Mutating a nanobody against a DUF4284 family protein

The target is a putative DUF4284 family protein from Corynebacterium: MSAHTEPVSIWVGDFASEAELEGYLAIDYSEIHDDDDFLASAFTQDFEIEYYDEDCREAYRAEIGGLSWQELVEPLSYAEYFADQIPDTIDEKTCVIAVYNLAFDGHITHKNGVVFVGCYEYHR

The starting nanobody, numbered sequentially rather than by an antibody scheme: QVQLVESGGGLVQVGGSLRLSCVVSGSVKSINTMGWYRQAPGKRREMVADITKIGFIRYAGSVKGRFTISRDNAKKTSYLQMNNVKPEDTGVYYCRLFSFGAYWGQGTQVTVSS

The two are predicted to dock like this:
Amino acid sequence: MSAHTEPVSIWVGDFASEAELEGYLAIDYSEIHDDDDFLASAFTQDFEIEYYDEDCREAYRAEIGGLSWQELVEPLSYAEYFADQIPDTIDEKTCVIAVYNLAFDGHITHKNGVVFVGCYEYHR
Amino acid sequence: QVQLVESGGGLVQVGGSLRLSCVVSGSVKSINTMGWYRQAPGKRREMVADITKIGFIRYAGSVKGRFTISRDNAKKTSYLQMNNVKPEDTGVYYCRLFSFGAYWGQGTQVTVSS
């Protein structure tokens, strides 16, 4: 088995509730798409994402603020690969969105209070 | 709204096996990570194993090679197969669920006797 690195793209933000975070990420697959349309969620419209595998997305809202990045991302898969690479300059947030196997290029970094943090590598 | 129901705890002899189950019910559309934590008397709750919805698995070093976590996404269930149990495995085992928040079960007692 060859060594294989995969991308993970990280966003952070604040949402008033788990339901609001879930609603932000909910994809409406019933809409008619051509290949150039962005996925039909607020998240994918905000960041102009044409496709990602929803089964490779993790998202989490902490009940409290003031967490370090290590503490916030601790529940996420492979967090040991990226938790210490997140810049200290990003303001405190309570929510994290991780999309595995997506190398987001960062053409939009901020939208509606949600911040693209970076694209990192992890090993399976 | 979201409920975690653990089962399978009890008494087990050193070197024996036990299988824990955690069934998630309620209005949860997507389940990210399912995990098992344990707490021995007078100690902090510690991670034992977790499994993400994309199938990535972590184990605490103390249980690696002896315990196996798995999940059945259709049944919204995680399993912890505990083999070759040791006295230090005694404690209350808690199911943990990450959806868009973090949820805990009530816990199930595992007691390893000689």

All structures here, and all gains, losses and ties in binding, are computational estimates rather than measurements.

The first mutant combines F56Y in CDR2 with G101H in CDR3. F56 rests against the target's Y78 and R124, while G101 only grazes target E18, Y60 and R61. This mutant is expected to be a weaker binder than the starting design. It cannot be placed reliably on the target, so the cause is uncertain, though glycine may fit where histidine has no room.

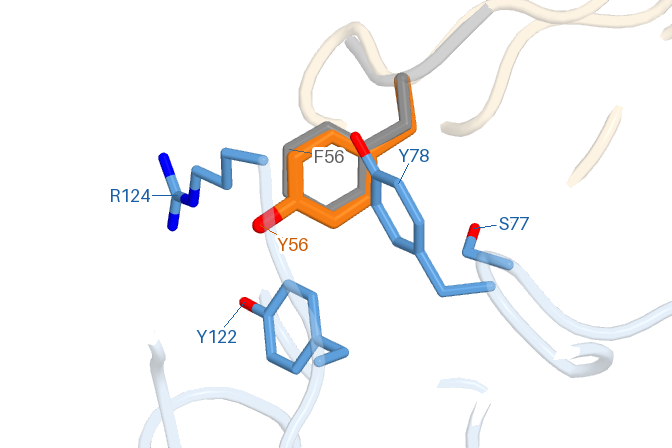
F56Y overlaid on the earlier pose near target Y78 and R124, with the old side chain gray, the new one orange and target residues blue. Throughout, dashed lines are the polar contacts of just the one model drawn; the text counts only contacts that most of the models share.

The starting sequence remains the working design and next receives F100H and Y103W, both in CDR3. F100 lies against target E18, L21, E22, L25 and A59, and its backbone hydrogen-bonds to that of R61. Y103 hydrogen-bonds to target E18. A much weaker binder is expected, with no dependable pose. Histidine may be too polar for the target's leucines, and tryptophan lacks tyrosine's hydroxyl.

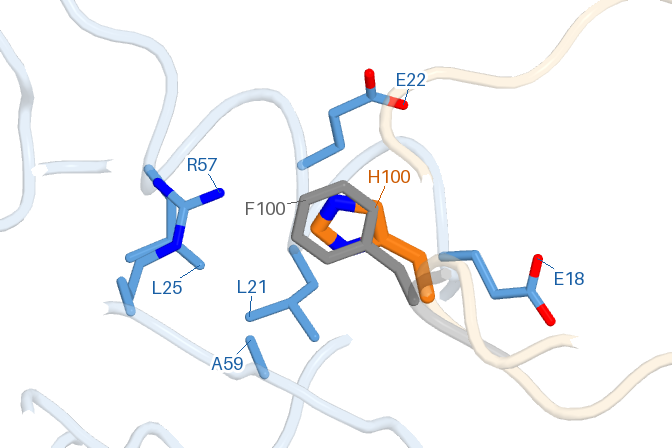
F100H overlaid on the earlier pose, among target E18, L21, E22 and L25.

F100N alters the same phenylalanine, together with A102F at a CDR3 alanine that just brushes target E18 and Y60. This mutant is also expected to bind much more weakly, and its placement is unresolved. Asparagine offers little nonpolar surface to the target's helix, although the added bulk at 102 could contribute too.

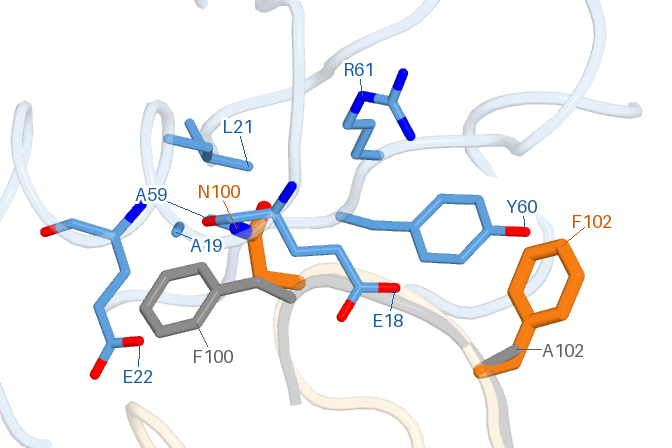
F100N and A102F overlaid on the earlier pose, near target L21, E22 and Y60.

The next mutations are S30A in CDR1 and R58V in CDR2. S30 hardly reaches target R57, whereas the binder's R58 forms a salt bridge with target E74. The pair is expected to give a weaker binder and is dropped. No reliable pose emerges, but valine cannot form a salt bridge, a plausible cost on this acidic target.

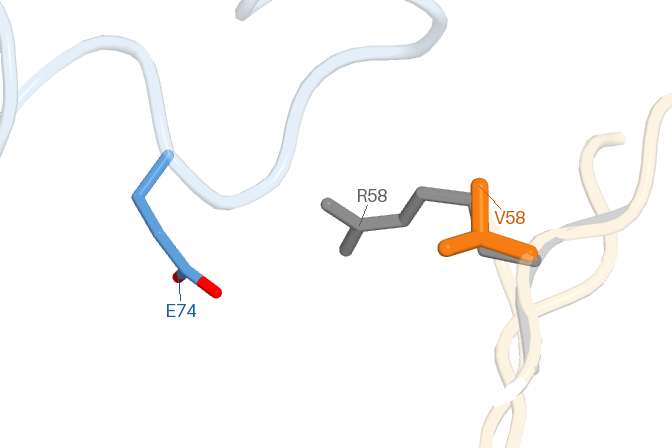
R58V overlaid on the earlier pose, beside target E74.

I54P changes a CDR2 residue that touches target C56 and Y100, and F98L changes a CDR3 residue lying against target Y60 and P75. The mutant is expected to be a stronger binder and becomes the working design. P54 now meets target D55, and L98 keeps both old partners while adding L76. The binder's R58 settles against target S77 and Y78, and its R96 hydrogen-bonds to the backbone of target P75. Proline may stiffen the loop, or leucine may let it seat differently; the two effects cannot be separated.

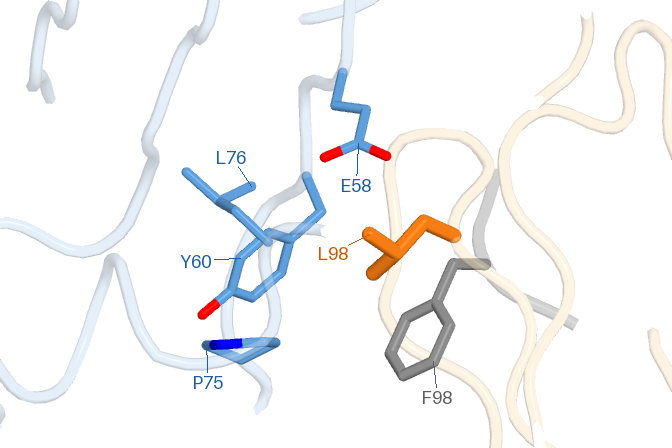
F98L with target E58, Y60, P75 and L76.

On this background come K29S in CDR1 and A102L. K29 makes only glancing contact with target E22, and A102 now sits against target Y60. A much stronger binder is expected, and both mutations join the working design. S29 hydrogen-bonds to E22, L102 spans Y60 and P75 of the target, and the binder's F56 picks up target C56. Leucine probably covers more of a hydrophobic patch than alanine can, though the serine may share the credit.

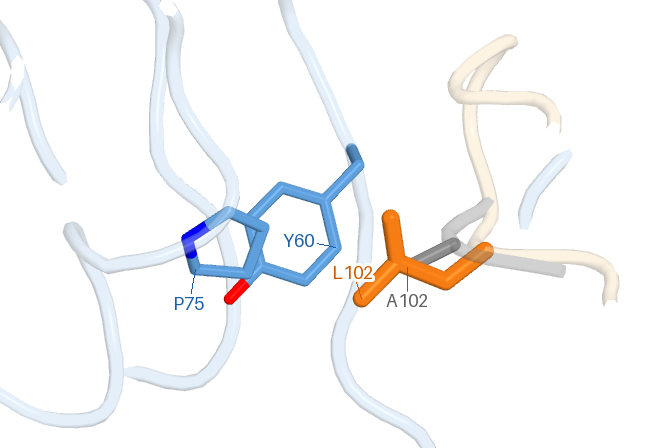
A102L beside target Y60 and P75.

P54R replaces the proline resting on target D55, while S99V changes a CDR3 serine that skims target E18 and A59. The result is expected to be a much weaker binder. Yet R54 forms salt bridges with target D53 and D55, and V99 stays as peripheral as serine. The binder's L98 does lose target L76. Perhaps the new charge pairs cannot repay a change in loop shape, as exposed salt bridges often add little.

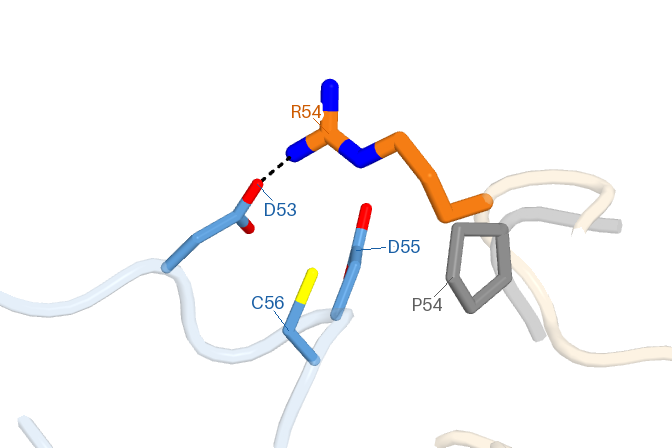
P54R near target D53, D55 and C56.

Two CDR1 mutations follow, S30D and N32Q. S30 has no lasting contact with the target, and N32 hydrogen-bonds to the backbone of target R57. This mutant is expected to be about as strong a binder as the working design, which stays in place. D30 forms a salt bridge with R57, Q32 bonds to the backbone of target A59 instead, and L98 leaves target L76. Small gains and losses may cancel.

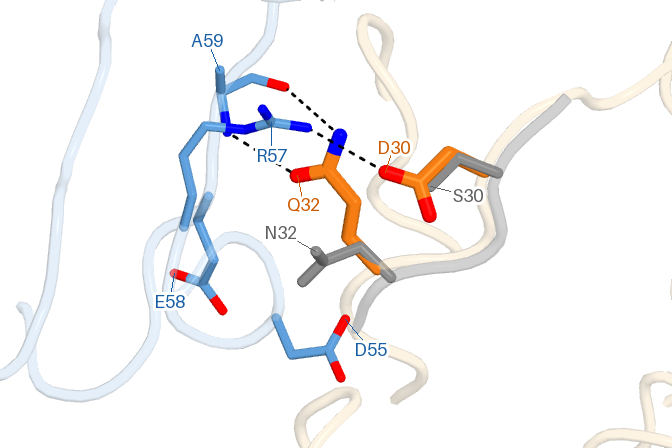
N32Q and S30D near target R57, E58 and A59.

S30D is then paired with I57E, at a CDR2 residue that only brushes target Y78. Expected binding is essentially unchanged, and neither mutation is kept. D30 again pairs with target R57, E57 remains at the fringe, and F56 loses target C56. The same salt bridge has now appeared in different settings without a net benefit, suggesting that it is worth little.

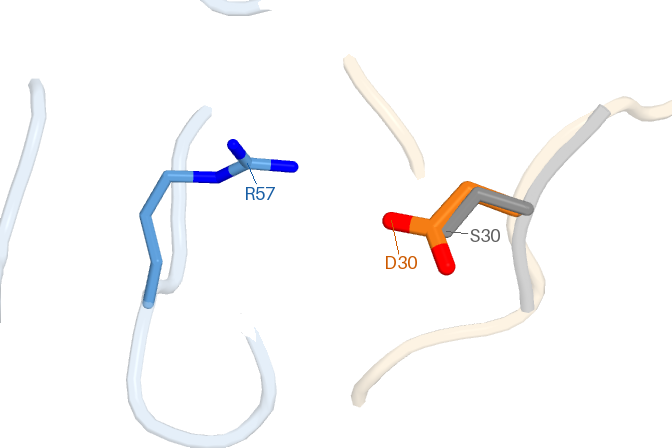
S30D beside target R57.

L98W and Y103H come next. In the working design, L98 fits among target E58, Y60, P75 and L76, and Y103 hydrogen-bonds to target E18. The mutant is expected to be a far weaker binder, and no trustworthy pose is found. Tryptophan may overfill the space at 98, and the shorter histidine may not reach E18.

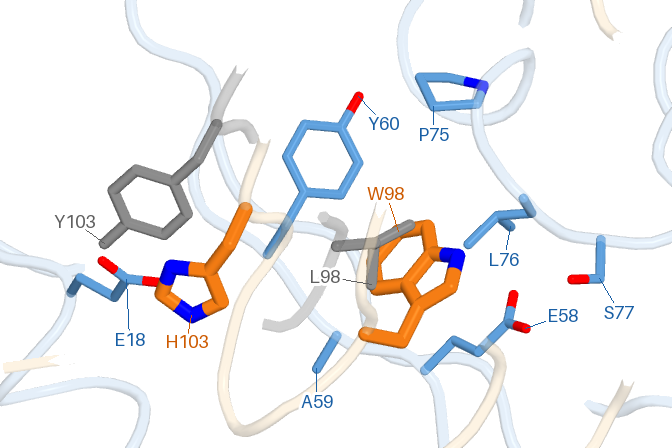
L98W and Y103H with target E18, Y60, P75 and L76.

G101N and L102E alter neighbors in CDR3: the glycine skirting target E18, Y60 and R61, and the leucine covering Y60 and P75. Here too a much weaker binder is expected, with no settled position on the target. Glutamate would put a charge on a hydrophobic patch, while asparagine could restrict a backbone that needs glycine's freedom.

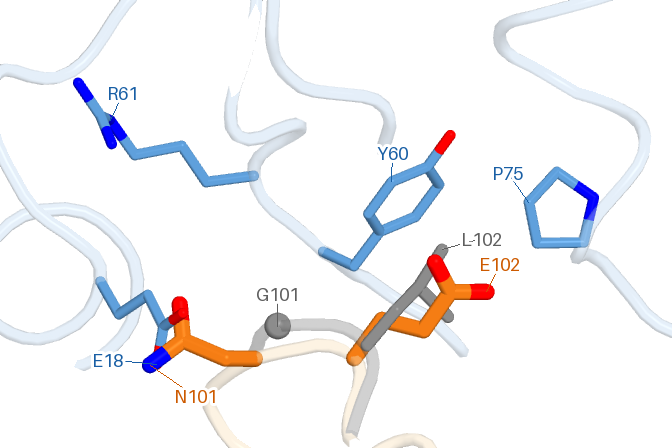
G101N and L102E overlaid on the earlier pose, near target E18, Y60, R61 and P75.

N32L swaps out the asparagine bonded to the backbone of target R57, and L102F puts a ring in place of the leucine on target Y60 and P75. Together they are expected to make a much weaker binder. L32 cannot form the side-chain hydrogen bond and scarcely meets the target. F102 keeps both partners, but L98 loses target P75 and L76, so the ring may be crowding it out.

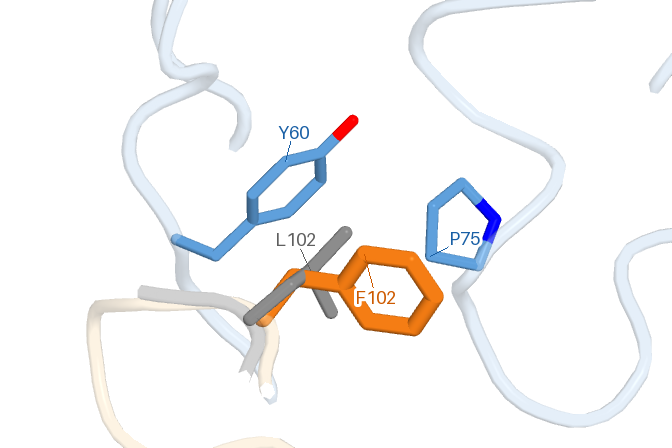
L102F against target Y60 and P75.

The next mutant carries F100S and L102K. F100 currently nestles against target L21, E22 and L25, with backbone hydrogen bonds to A59 and R61, while L102 covers Y60 and P75. Much weaker binding is expected. S100 hydrogen-bonds to E22 and keeps the backbone link to R61, but gives up both leucines and the A59 bond. K102 touches only P75. The new polar contact probably cannot replace so much hydrophobic packing.

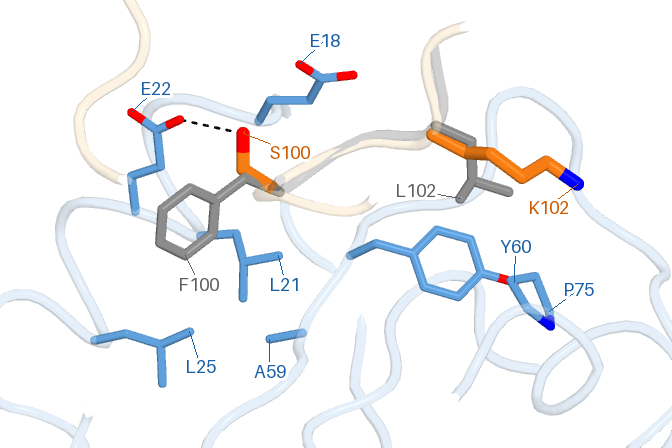
F100S and L102K near target L21, E22, L25, Y60 and P75.

N32Y and G101E revisit the asparagine bonded to target R57 and the glycine near target E18. This combination is expected to be a far weaker binder. Y32 hydrogen-bonds to R57 and lies along target R57, E58 and A59, and the binder's T33 gains a bond to target S77. However, E101 presses against the like-charged E18, F100 loses its backbone bond to A59, and F56 loses target C56. Repulsion and a disturbed CDR3 are likely causes, though the tyrosine cannot be cleared.

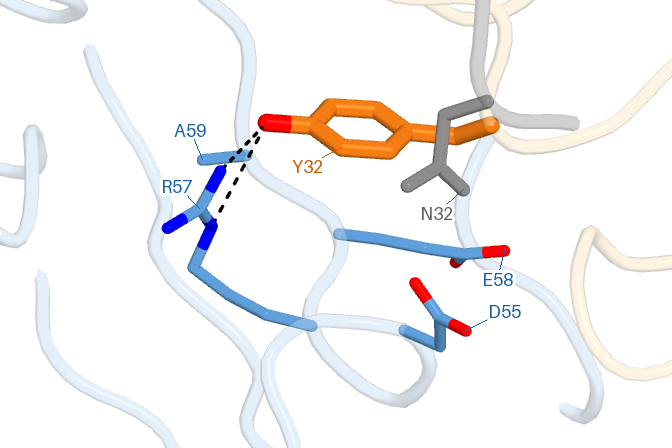
N32Y with target D55, R57, E58 and A59.

K53R changes a CDR2 lysine that forms a salt bridge with target D55, and L98A shortens the leucine amid target E58, Y60, P75 and L76. The expectation is a much weaker binder. R53 preserves the salt bridge, but A98 makes no lasting contact. The binder's N32, F56 and R58 also lose contacts, while T33 and P54 gain some. Since the change at 53 is conservative, the emptied space at 98 is the likelier cause.

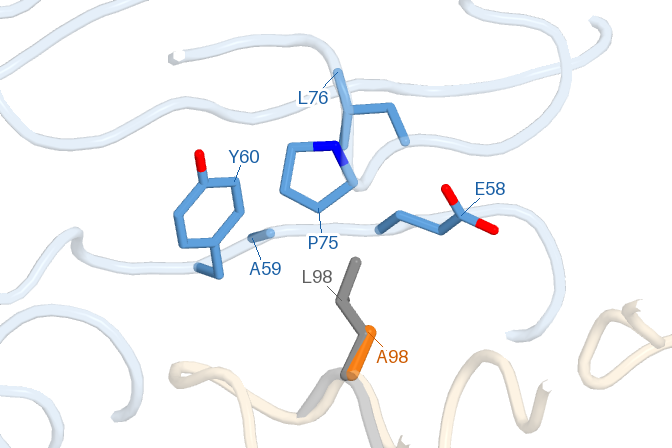
L98A near target E58, Y60, P75 and L76.

T52N changes a CDR2 threonine that now just grazes target E58 and S77, and L98F restores the original phenylalanine at the site bounded by target E58, Y60, P75 and L76. This mutant is expected to be a stronger binder and becomes the working design. N52 has no persistent target contact. F98 touches E58, Y60 and L76, and the binder's T33 comes against E58, while F56 and R96 shed some packing. The contacts do not clearly explain the gain. Both directions of the leucine and phenylalanine swap have accompanied improvements, so the preference may depend on surrounding residues, or the partner mutations may be responsible.

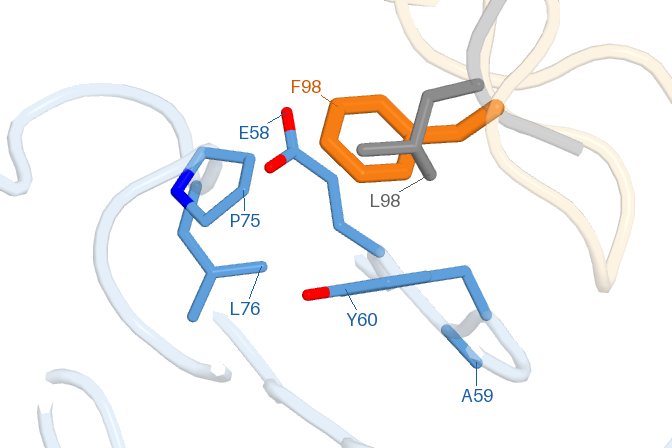
L98F among target E58, Y60, P75 and L76.

F98Y and F100Y each add a hydroxyl to a ring. F98 sits against target E58, Y60 and L76, and F100 against target L21, E22, L25 and R57. A weaker binder is expected, so neither is kept. Both tyrosines retain most or all of the packing, Y98 hydrogen-bonds to the backbone of target P75, and Y100 to R57. Those bonds may not repay the cost of stripping water from the hydroxyls.

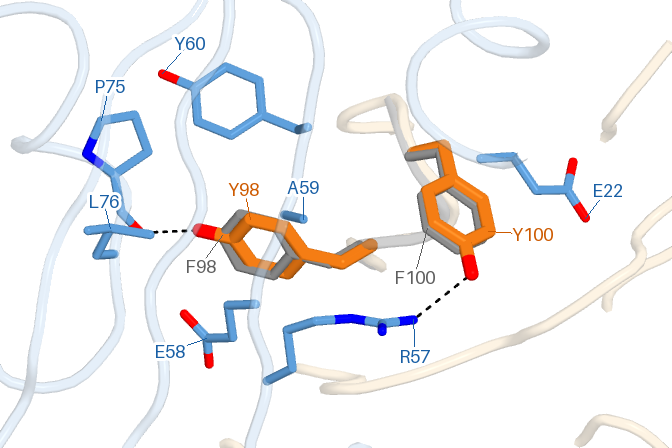
F100Y and F98Y near target E22, R57, Y60, P75 and L76.

The best design overall carries K29S, T52N, I54P and A102L. It has a confidently modelled interface and is expected to be a much stronger binder than the starting nanobody.

Its sequence is: QVQLVESGGGLVQVGGSLRLSCVVSGSVSSINTMGWYRQAPGKRREMVADINKPGFIRYAGSVKGRFTISRDNAKKTSYLQMNNVKPEDTGVYYCRLFSFGLYWGQGTQVTVSS

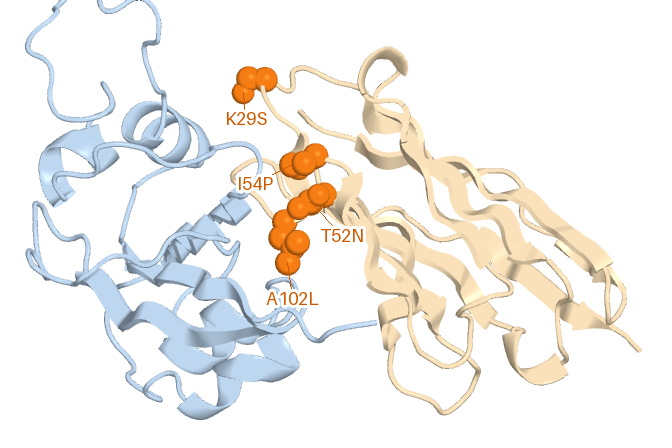
The final complex, with the target pale blue, the binder pale orange and side chains that differ from the start as orange spheres.

For this target, the predictions favor a hydrophobic CDR3 of well-matched size. Position 100 does best with phenylalanine against target L21, E22 and L25, its backbone paired with A59 and R61. Position 98 suits phenylalanine or leucine against target Y60 and L76, and position 102 suits leucine over Y60 and P75. Glycine appears preferred at 101.

Around this core, the favored design has polar contacts from binder S29 to target E22, N32 to the R57 backbone, T33 to E58, R96 to the P75 backbone and Y103 to E18. In CDR2, K53 and R58 pair with target D55 and E80, while P54 rests on target D55 and F56 on R124.

The predictions discourage polar replacements at 100, charge or an aromatic ring at 102, alanine or tryptophan at 98, and an acidic side chain near target E18. Extra peripheral salt bridges bring no evident gain. Because every mutant pairs two mutations, these preferences are inferences, firmest where several mutants agree.